# Nanobody variants against an acylphosphatase

The target was an acylphosphatase from the PVC group of bacteria.

Target sequence: MPLVRRRYFFSGHVQGVGFRATCRHLAGGYQVLGHVRNLSDGRVELLAEGSSAEIDRLIEAIKSEMGHYIRETTVHDEPCGEPALTSFAIRL

Starting nanobody, numbered sequentially along the chain: QVQLQESGGGLVQAGGSLRLSCAASGRTISEFIMGWYRQAPGKERELVATILRSGSTNYADSVRGRFTIARDNAKNTVYLQMNSLNPEDTAVYYCNAFKFDFLSGRDYGYWGQGTQVTVSS

Predicted starting complex, target first:
Amino acid sequence: MPLVRRRYFFSGHVQGVGFRATCRHLAGGYQVLGHVRNLSDGRVELLAEGSSAEIDRLIEAIKSEMGHYIRETTVHDEPCGEPALTSFAIRL
Amino acid sequence: QVQLQESGGGLVQAGGSLRLSCAASGRTISEFIMGWYRQAPGKERELVATILRSGSTNYADSVRGRFTIARDNAKNTVYLQMNSLNPEDTAVYYCNAFKFDFLSGRDYGYWGQGTQVTVSS
């Protein structure tokens, strides 16, 4: 299974509602590394590295739990491996 | 506070079935993302199954198709139906409840004491 790295941006009422804590909790159930953090423009950024199937399952779980807060999701592919990731963490 | 009590573990022959229960008290389980985890001796705790507040489920690859997580909100109980058990399923099984608490601004994870499942060949 090839690894991919994707950067997601969530907009809407996504800060102050437990979005990051929920993402970190859910990420523990999938073979995905990365981080989640609040951006100064009000969005949440989620970086995910793993197989595309595992990343998709994580994103589906997040939307199932928090989708009522999400207005829009955008995604960008990135090269894997730099910087190397060792966990899934909340970042400031 | 929520308290979680697992039950239904035991000794079973390979190929057999068990149903684990996790009874909750103090708060309703509908408020939480519920999960089952397991830990075999000398190994790290691993996720087995999750049920989201929406009812959506996810399973570890090693148990997909054999285990089923279900929630009964009226009984405030989460179940794990385990079929086609093999010796590699031997572990202590833990129930977990997760919630972000808006009032405190903190996330909470609650764990039960665990129930032993032993699968003999």
């Amino acid at each position: 299974m090839p690894l991919v790295r994707r950067r997601y941006f969530f907009s809407g009422h996504v800060q102050g509602v437990g979005f990051r804590a929920t993402c970190r909790h859910l990420a523990g159930g999938y073979q995905v590394l990365g981080h989640v953090r609040n951006l100064s423009d009000g969005r949440v950024e989620l970086l995910a590295e793993g197989s595309s199937a595992e990343i998709d399952r994580l994103i589906e779980a997040i939307k199932s739990e928090m989708g009522h807060y999400i207005r829009e999701t955008t995604v960008h592919d990135e090269p894997c491996g730099e910087p190397a990731l060792t966990s899934f963490a909340i970042r400031l | 506070q929520v308290q979680l009590q697992e039950s239904g573990g035991g000794l079973v022959q390979a190929g057999g079935s068990l149903r684990l229960s996790c009874a909750a008290s103090g708060r309703t389980i509908s408020e939480f993302i519920m999960g089952w985890y397991r830990q075999a001796p000398g190994k790290e705790r691993e996720l087995v199954a999750t049920i989201l507040r929406s009812g959506s489920t996810n399973y570890a690859d090693s148990v997909r198709g054999r285990f089923t997580i279900a929630r009964d909100n009226a009984k405030n109980t989460v179940y794990l139906q385990m079929n086609s058990l093999n010796p590699e399923d031997t572990a202590v099984y833990y129930c977990n409840a997760f919630k972000f608490d808006f009032l405190s601004g903190r996330d909470y994870g609650y764990w039960g004491q665990g129930t032993q499942v032993t699968v003999s060949s």

All structures and binding effects here were predicted by computer, and none is an experimental finding.

## CDR3 and the target's Val17 loop

The first variant, phenylalanine 102 to leucine in the binder's CDR3, looked like a far better binder in the model. Phe102 had only grazed the target's Gly16, whereas leucine settled against Val17 in the same loop. The smaller, branched side chain probably fitted more closely against the nonpolar valine. This became the running best.

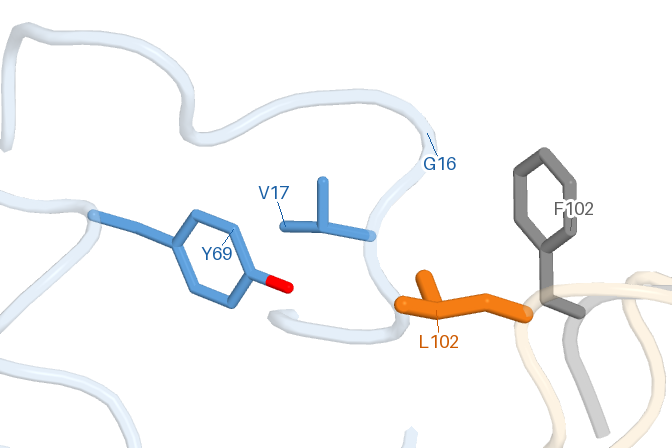
Phenylalanine 102 to leucine near the target's Gly16, Val17 and Tyr69, with the old side chain gray, the new one orange and target residues blue. Dashes in these pictures mark polar contacts in a single prediction; only those that persist from model to model count as bonds in the text.

For asparagine 58 to alanine, phenylalanine 100 to tyrosine and leucine 102 to tyrosine together, predicted binding was much lower. In CDR2, Ala58 still touched the target's Tyr30 but gave up asparagine's hydrogen bonds to that residue and the Gly29 backbone. Tyr100 kept the target's Val17 and Gly18 and added Ala21, while Tyr102 had no lasting contact. The losses at 58 and 102 were plausible causes, but could not be separated.

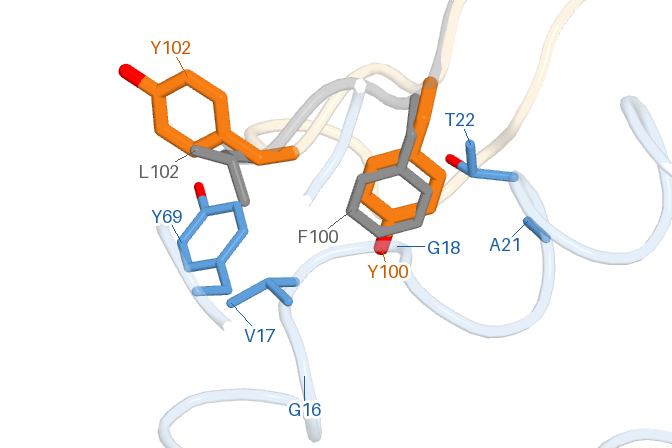
Phenylalanine 100 to tyrosine and leucine 102 to tyrosine near the target's Gly16, Val17, Gly18 and Ala21.

Glycine 109 to leucine, later in CDR3, seemed to help predicted binding. Glycine had made no regular contact, and leucine just brushed the target's His25. So light a touch hardly explained the gain, though replacing a flexible glycine may have steadied the loop. Leu109 joined the running best.

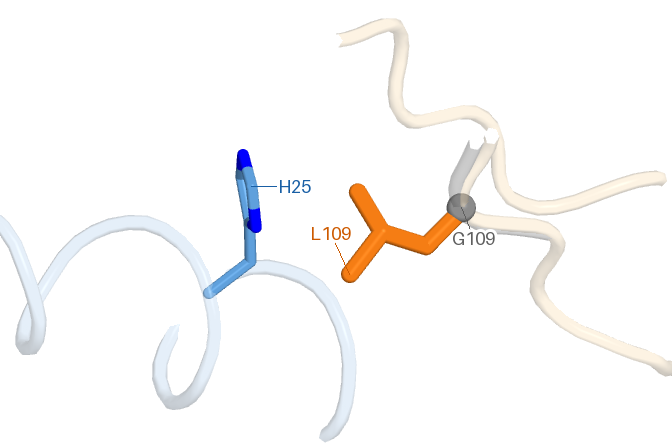
Glycine 109 to leucine beside the target's His25.

In this model, returning leucine 102 to phenylalanine appeared to leave the binder worse at binding. The ring skimmed the target's Gly16, Val17 and Tyr69 without leucine's firm contact with Val17. One snug fit was apparently worth more than scattered light touches, and leucine stayed.

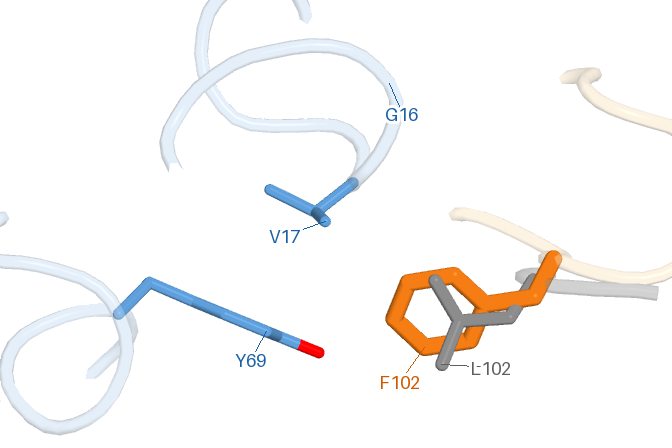
Leucine 102 to phenylalanine near the target's Gly16, Val17 and Tyr69.

Modelled with the target, the phenylalanine 100 to threonine variant was a much weaker binder. Phenylalanine had lain across the target's Val17 and Gly18, but the short, polar threonine reached only Gly18. Glycine leaves the backbone exposed, a surface that a flat ring can cover well.

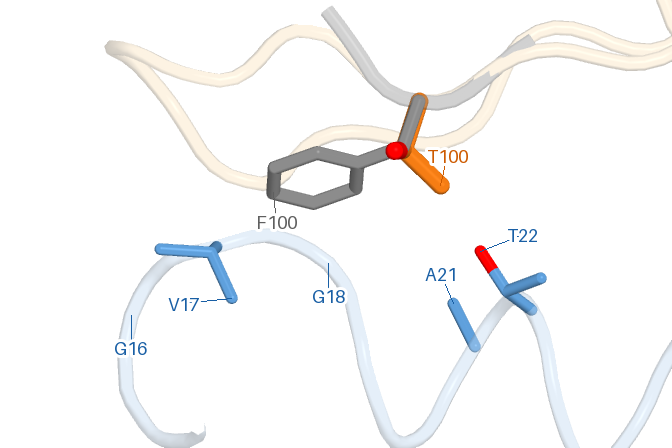
Phenylalanine 100 to threonine near the target's Val17, Gly18 and Ala21.

The phenylalanine 100 to methionine variant also looked like a far worse binder in the prediction. It too kept the target's Gly18 and lost Val17, and the binder's Asp107 lost touch with the target's Ala21. Methionine is long and nonpolar, so greasiness alone seemed unable to replace the ring.

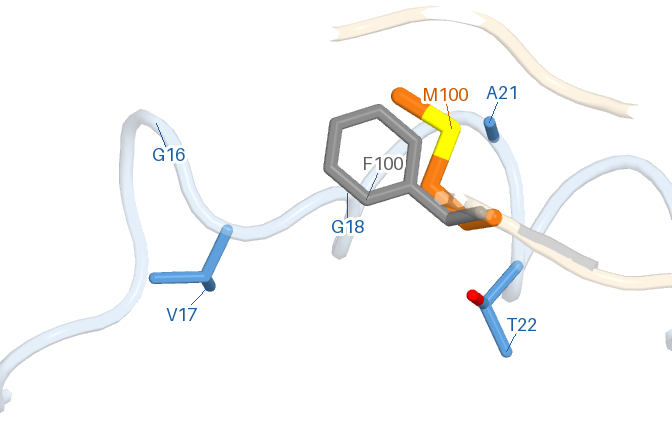
Phenylalanine 100 to methionine near the target's Val17, Gly18 and Ala21.

## The target's helices, facing CDR1, CDR2 and CDR3

For serine 56 to arginine, phenylalanine 98 to tryptophan and aspartate 107 to alanine together, predicted binding was higher. In CDR2, Ser56 had only brushed the target's Ser64, while arginine lay along Glu60 and Ala61 and formed a salt bridge with Glu60. In CDR3, Trp98 covered the target's Ala21, Thr22 and His25 as phenylalanine had, but with a broader ring. Ala107 gave up aspartate's contact with Ala21, which the binder's Phe100 now reached.

In the framework, the binder's Asp61 lost both a salt bridge with the target's Arg57 and an unfavorable approach to the target's Glu54. This variant could not show which change mattered, and all three substitutions entered the running best.

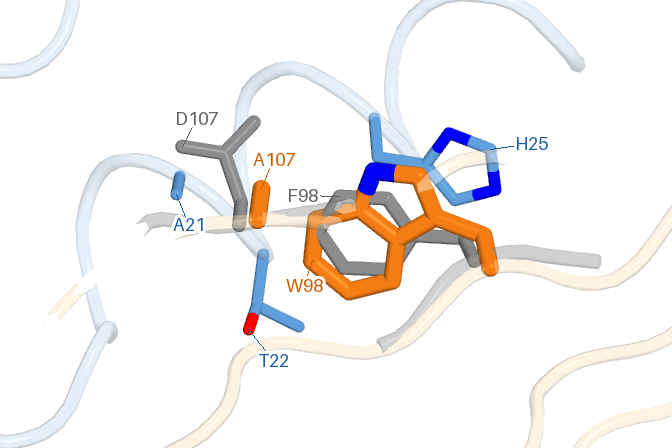
Phenylalanine 98 to tryptophan and aspartate 107 to alanine near the target's Ala21, Thr22 and His25.

Leucine 52 to tyrosine, in CDR2, seemed to hurt predicted binding badly. Tyrosine kept leucine's contacts with the target's Leu26, Ala61 and Glu65 and added a hydrogen bond to Tyr30, while the binder's Ser54 drew closer to the target's Ser64. These contacts did not explain the loss. The rigid ring may have fitted poorly in a space between helices that suited leucine.

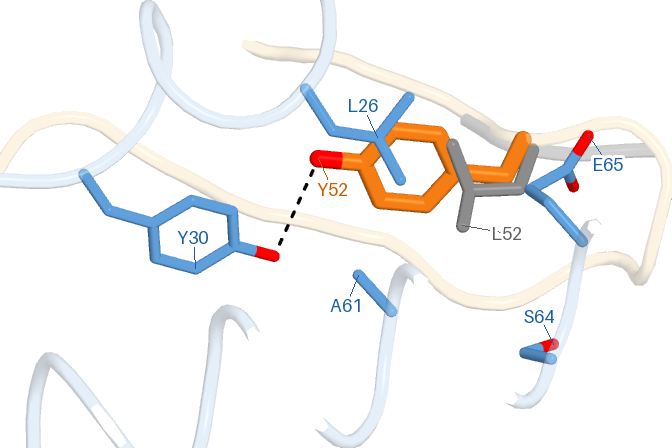
Leucine 52 to tyrosine among the target's Leu26, Tyr30, Ala61 and Glu65.

In this model, combining isoleucine 33 to serine, tryptophan 98 to tyrosine and leucine 102 to isoleucine left the binder far worse at binding. Ile33, in CDR1, had bridged the target's His25 and Glu65, Trp98 had covered Ala21, Thr22 and His25, and Leu102 had met Val17. The variant could not be placed reliably on the target, so its contacts were unknown and no single substitution could be blamed.

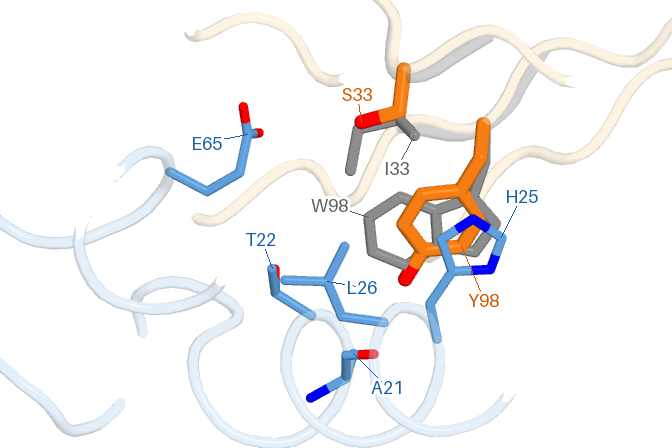
Tryptophan 98 to tyrosine and isoleucine 33 to serine, laid onto the earlier design's pose near the target's Ala21, Thr22, His25 and Glu65.

The variant with isoleucine 33 to leucine, serine 54 to glutamate and asparagine 58 to alanine was modelled as a much weaker binder. Leu33 kept the target's Glu65 but lost His25. The binder's new Glu54 gave up serine's hydrogen bond to the target's Ser64 and put a negative charge near an already acidic helix. Ala58 lost the bond to the target's Gly29 backbone and only grazed Tyr30, and the binder's Arg56 no longer lay against the target's Glu60. Any of these could have contributed.

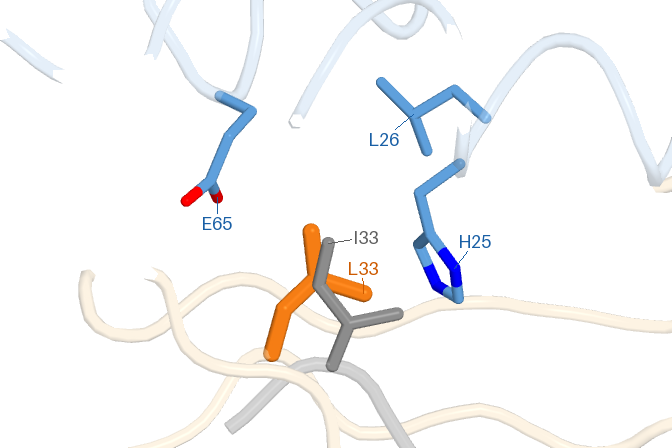
Isoleucine 33 to leucine near the target's His25, Leu26 and Glu65.

## CDR3 around the target's Ala21

The tryptophan 98 to phenylalanine variant looked like a worse binder in the model. Both rings met the target's Ala21, Thr22 and His25, but the binder's Phe100 now lost its contact with Ala21. Tryptophan probably covered more of the helix and helped position its neighbor. This reversal supported giving Trp98 some credit for the earlier three-substitution gain.

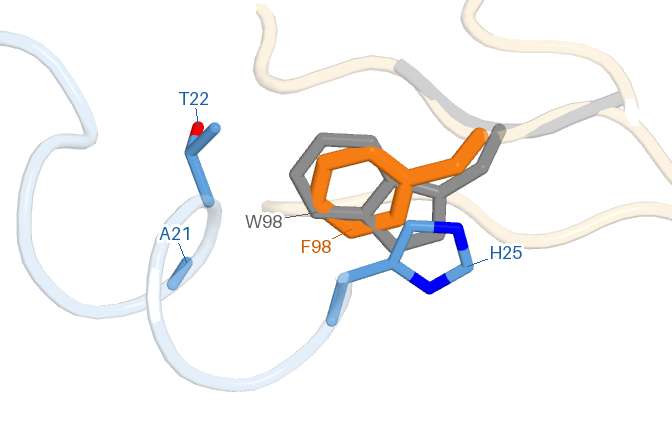
Tryptophan 98 to phenylalanine beside the target's Ala21, Thr22 and His25.

For phenylalanine 100 to tyrosine alone, predicted binding was steady. Both rings lay over the target's Val17, Gly18 and Ala21, and the added hydroxyl seemed to be tolerated. That suggested the earlier variant containing Tyr100 had suffered from its other substitutions. The running best kept phenylalanine.

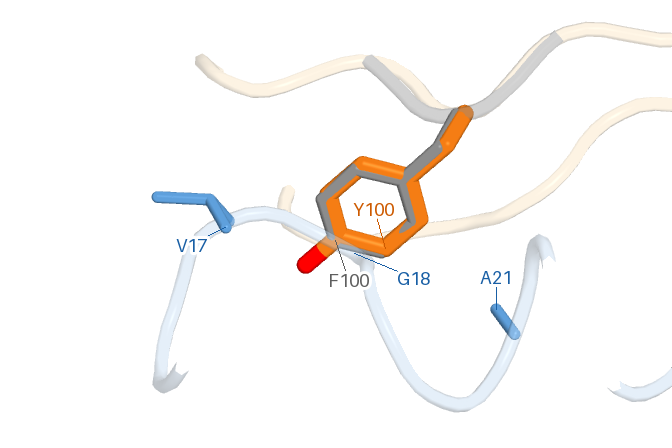
Phenylalanine 100 to tyrosine beside the target's Val17, Gly18 and Ala21.

## CDR2 along the target's Glu60 to Glu65 helix

Serine 54 to lysine seemed not to matter for predicted binding. Serine's hydrogen bond to the target's Ser64 gave way to light touches on Ser64, Glu65 and His68. Either that bond contributed little, or a positive charge near Glu65 made up for it. Serine stayed.

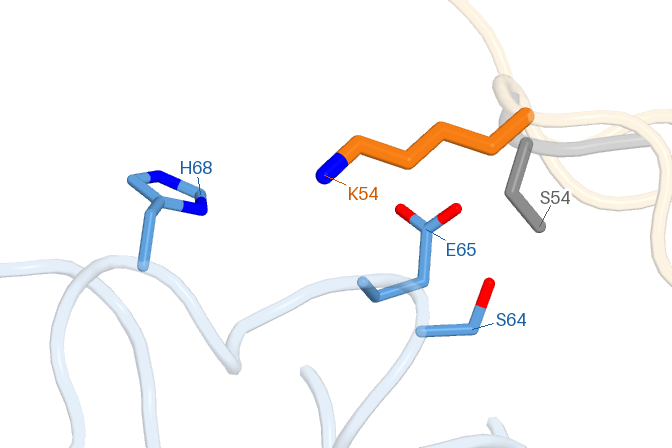
Serine 54 to lysine near the target's Ser64, Glu65 and His68.

In this model, arginine 56 to glycine left the binder no better or worse at binding. Glycine lost both the contact with the target's Glu60 and Ala61 and the salt bridge to Glu60. Surface salt bridges often yield little because water competes for both charges, which may have applied here. Arg56 was retained, but probably had not driven the earlier gain.

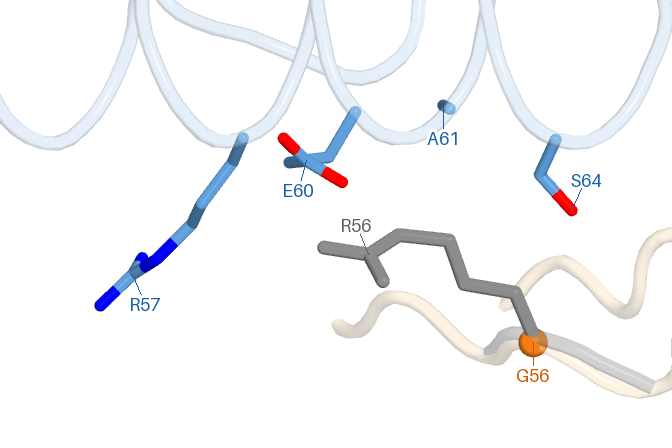
Arginine 56 to glycine near the target's Arg57, Glu60, Ala61 and Ser64.

Modelled in the complex, the leucine 52 to valine variant was a weaker binder. The shorter valine kept the target's Glu65 but no longer reached Leu26 or Ala61. Taken with the tyrosine result, this suggested a space that needed leucine's reach but had little room for more.

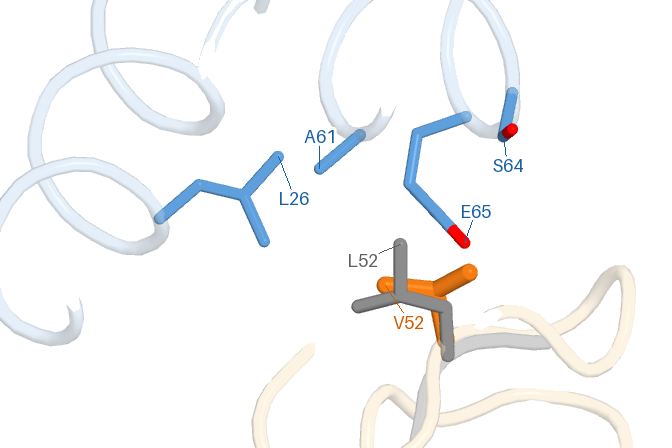
Leucine 52 to valine among the target's Leu26, Ala61, Ser64 and Glu65.

## The surface from the target's Val17 to Tyr30

The tryptophan 98 to threonine variant looked like a far worse binder, with no dependable position predicted on the target. A small polar side chain presumably could not replace the broad ring over the target's Ala21, Thr22 and His25. The loss was larger than with phenylalanine, consistent with a need for aromatic surface.

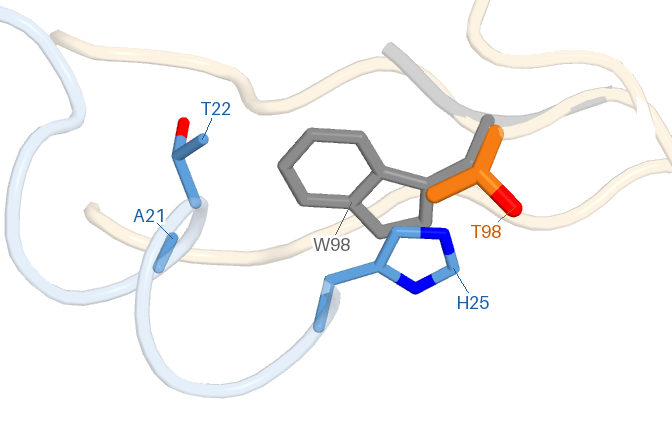
Tryptophan 98 to threonine, laid onto the earlier design's pose near the target's Ala21, Thr22 and His25.

For phenylalanine 100 to leucine, predicted binding was much lower. The ring had spanned the target's Val17, Gly18 and Ala21, and without it the model found no trustworthy arrangement of the complex. As with methionine, a nonpolar side chain without a flat face appeared insufficient.

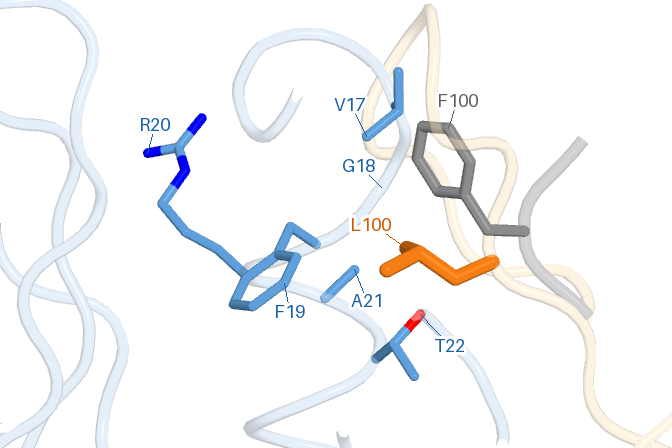
Phenylalanine 100 to leucine, laid onto the earlier design's pose near the target's Val17, Gly18 and Ala21.

Combining leucine 52 to alanine, asparagine 58 to serine and phenylalanine 100 to isoleucine seemed to hurt predicted binding severely, and left the binder's placement uncertain. The substitutions removed the leucine between the target's Leu26, Ala61 and Glu65, the asparagine bonded to its Gly29 backbone, and the ring over its Val17 loop. Earlier single substitutions made positions 52 and 100 likely contributors, though their shares were unknown.

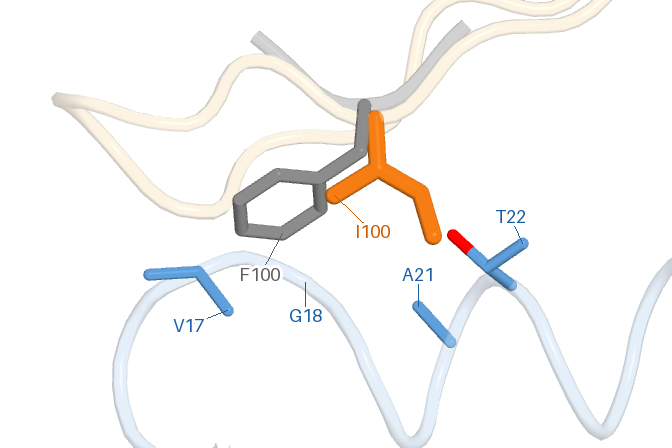
Phenylalanine 100 to isoleucine, laid onto the earlier design's pose near the target's Val17, Gly18, Ala21 and Thr22.

## What this target wants from a binder

The best design overall carried serine 56 to arginine, phenylalanine 98 to tryptophan, phenylalanine 102 to leucine, aspartate 107 to alanine and glycine 109 to leucine. It was predicted to bind far better than the starting nanobody, with a confidently modelled interface.

Final sequence: QVQLQESGGGLVQAGGSLRLSCAASGRTISEFIMGWYRQAPGKERELVATILRSGRTNYADSVRGRFTIARDNAKNTVYLQMNSLNPEDTAVYYCNAWKFDLLSGRAYLYWGQGTQVTVSS

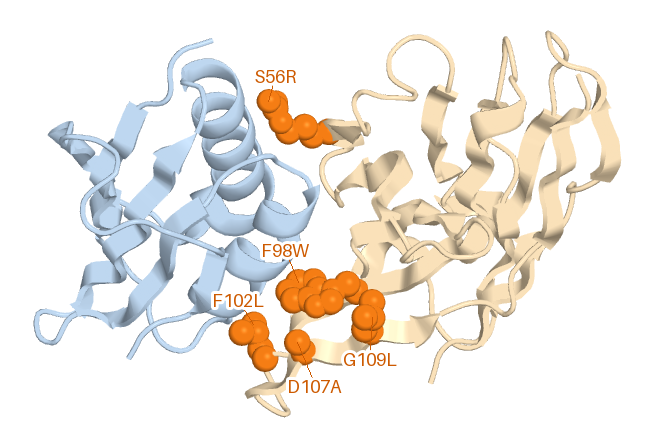
The final complex, with the target pale blue, the binder pale orange and the side chains that differ from the start as orange spheres.

The predictions favored well-fitted nonpolar side chains, especially in CDR3. Binder position 98 did best with tryptophan over the target's Ala21, Thr22 and His25, and position 100 needed phenylalanine or tyrosine over Val17 and Gly18. Leucine was preferred at 102, against the target's Val17, and at 52, between its Leu26, Ala61 and Glu65. Leucine also beat glycine at 109, for less clear reasons.

The binder's Ile33 and Asn58 looked worth keeping, though they were changed only in combinations, as was position 107. Its Arg53 formed a salt bridge with the target's Glu65 but was never varied. Positions 54 and 56 were more forgiving, accepting lysine and glycine respectively.

The predictions argued against non-aromatic residues at 100, smaller side chains at 98, phenylalanine at 102, and either valine or tyrosine at 52. An added hydrogen bond or salt bridge was no guarantee of better predicted binding, which seemed to depend more on side-chain shape.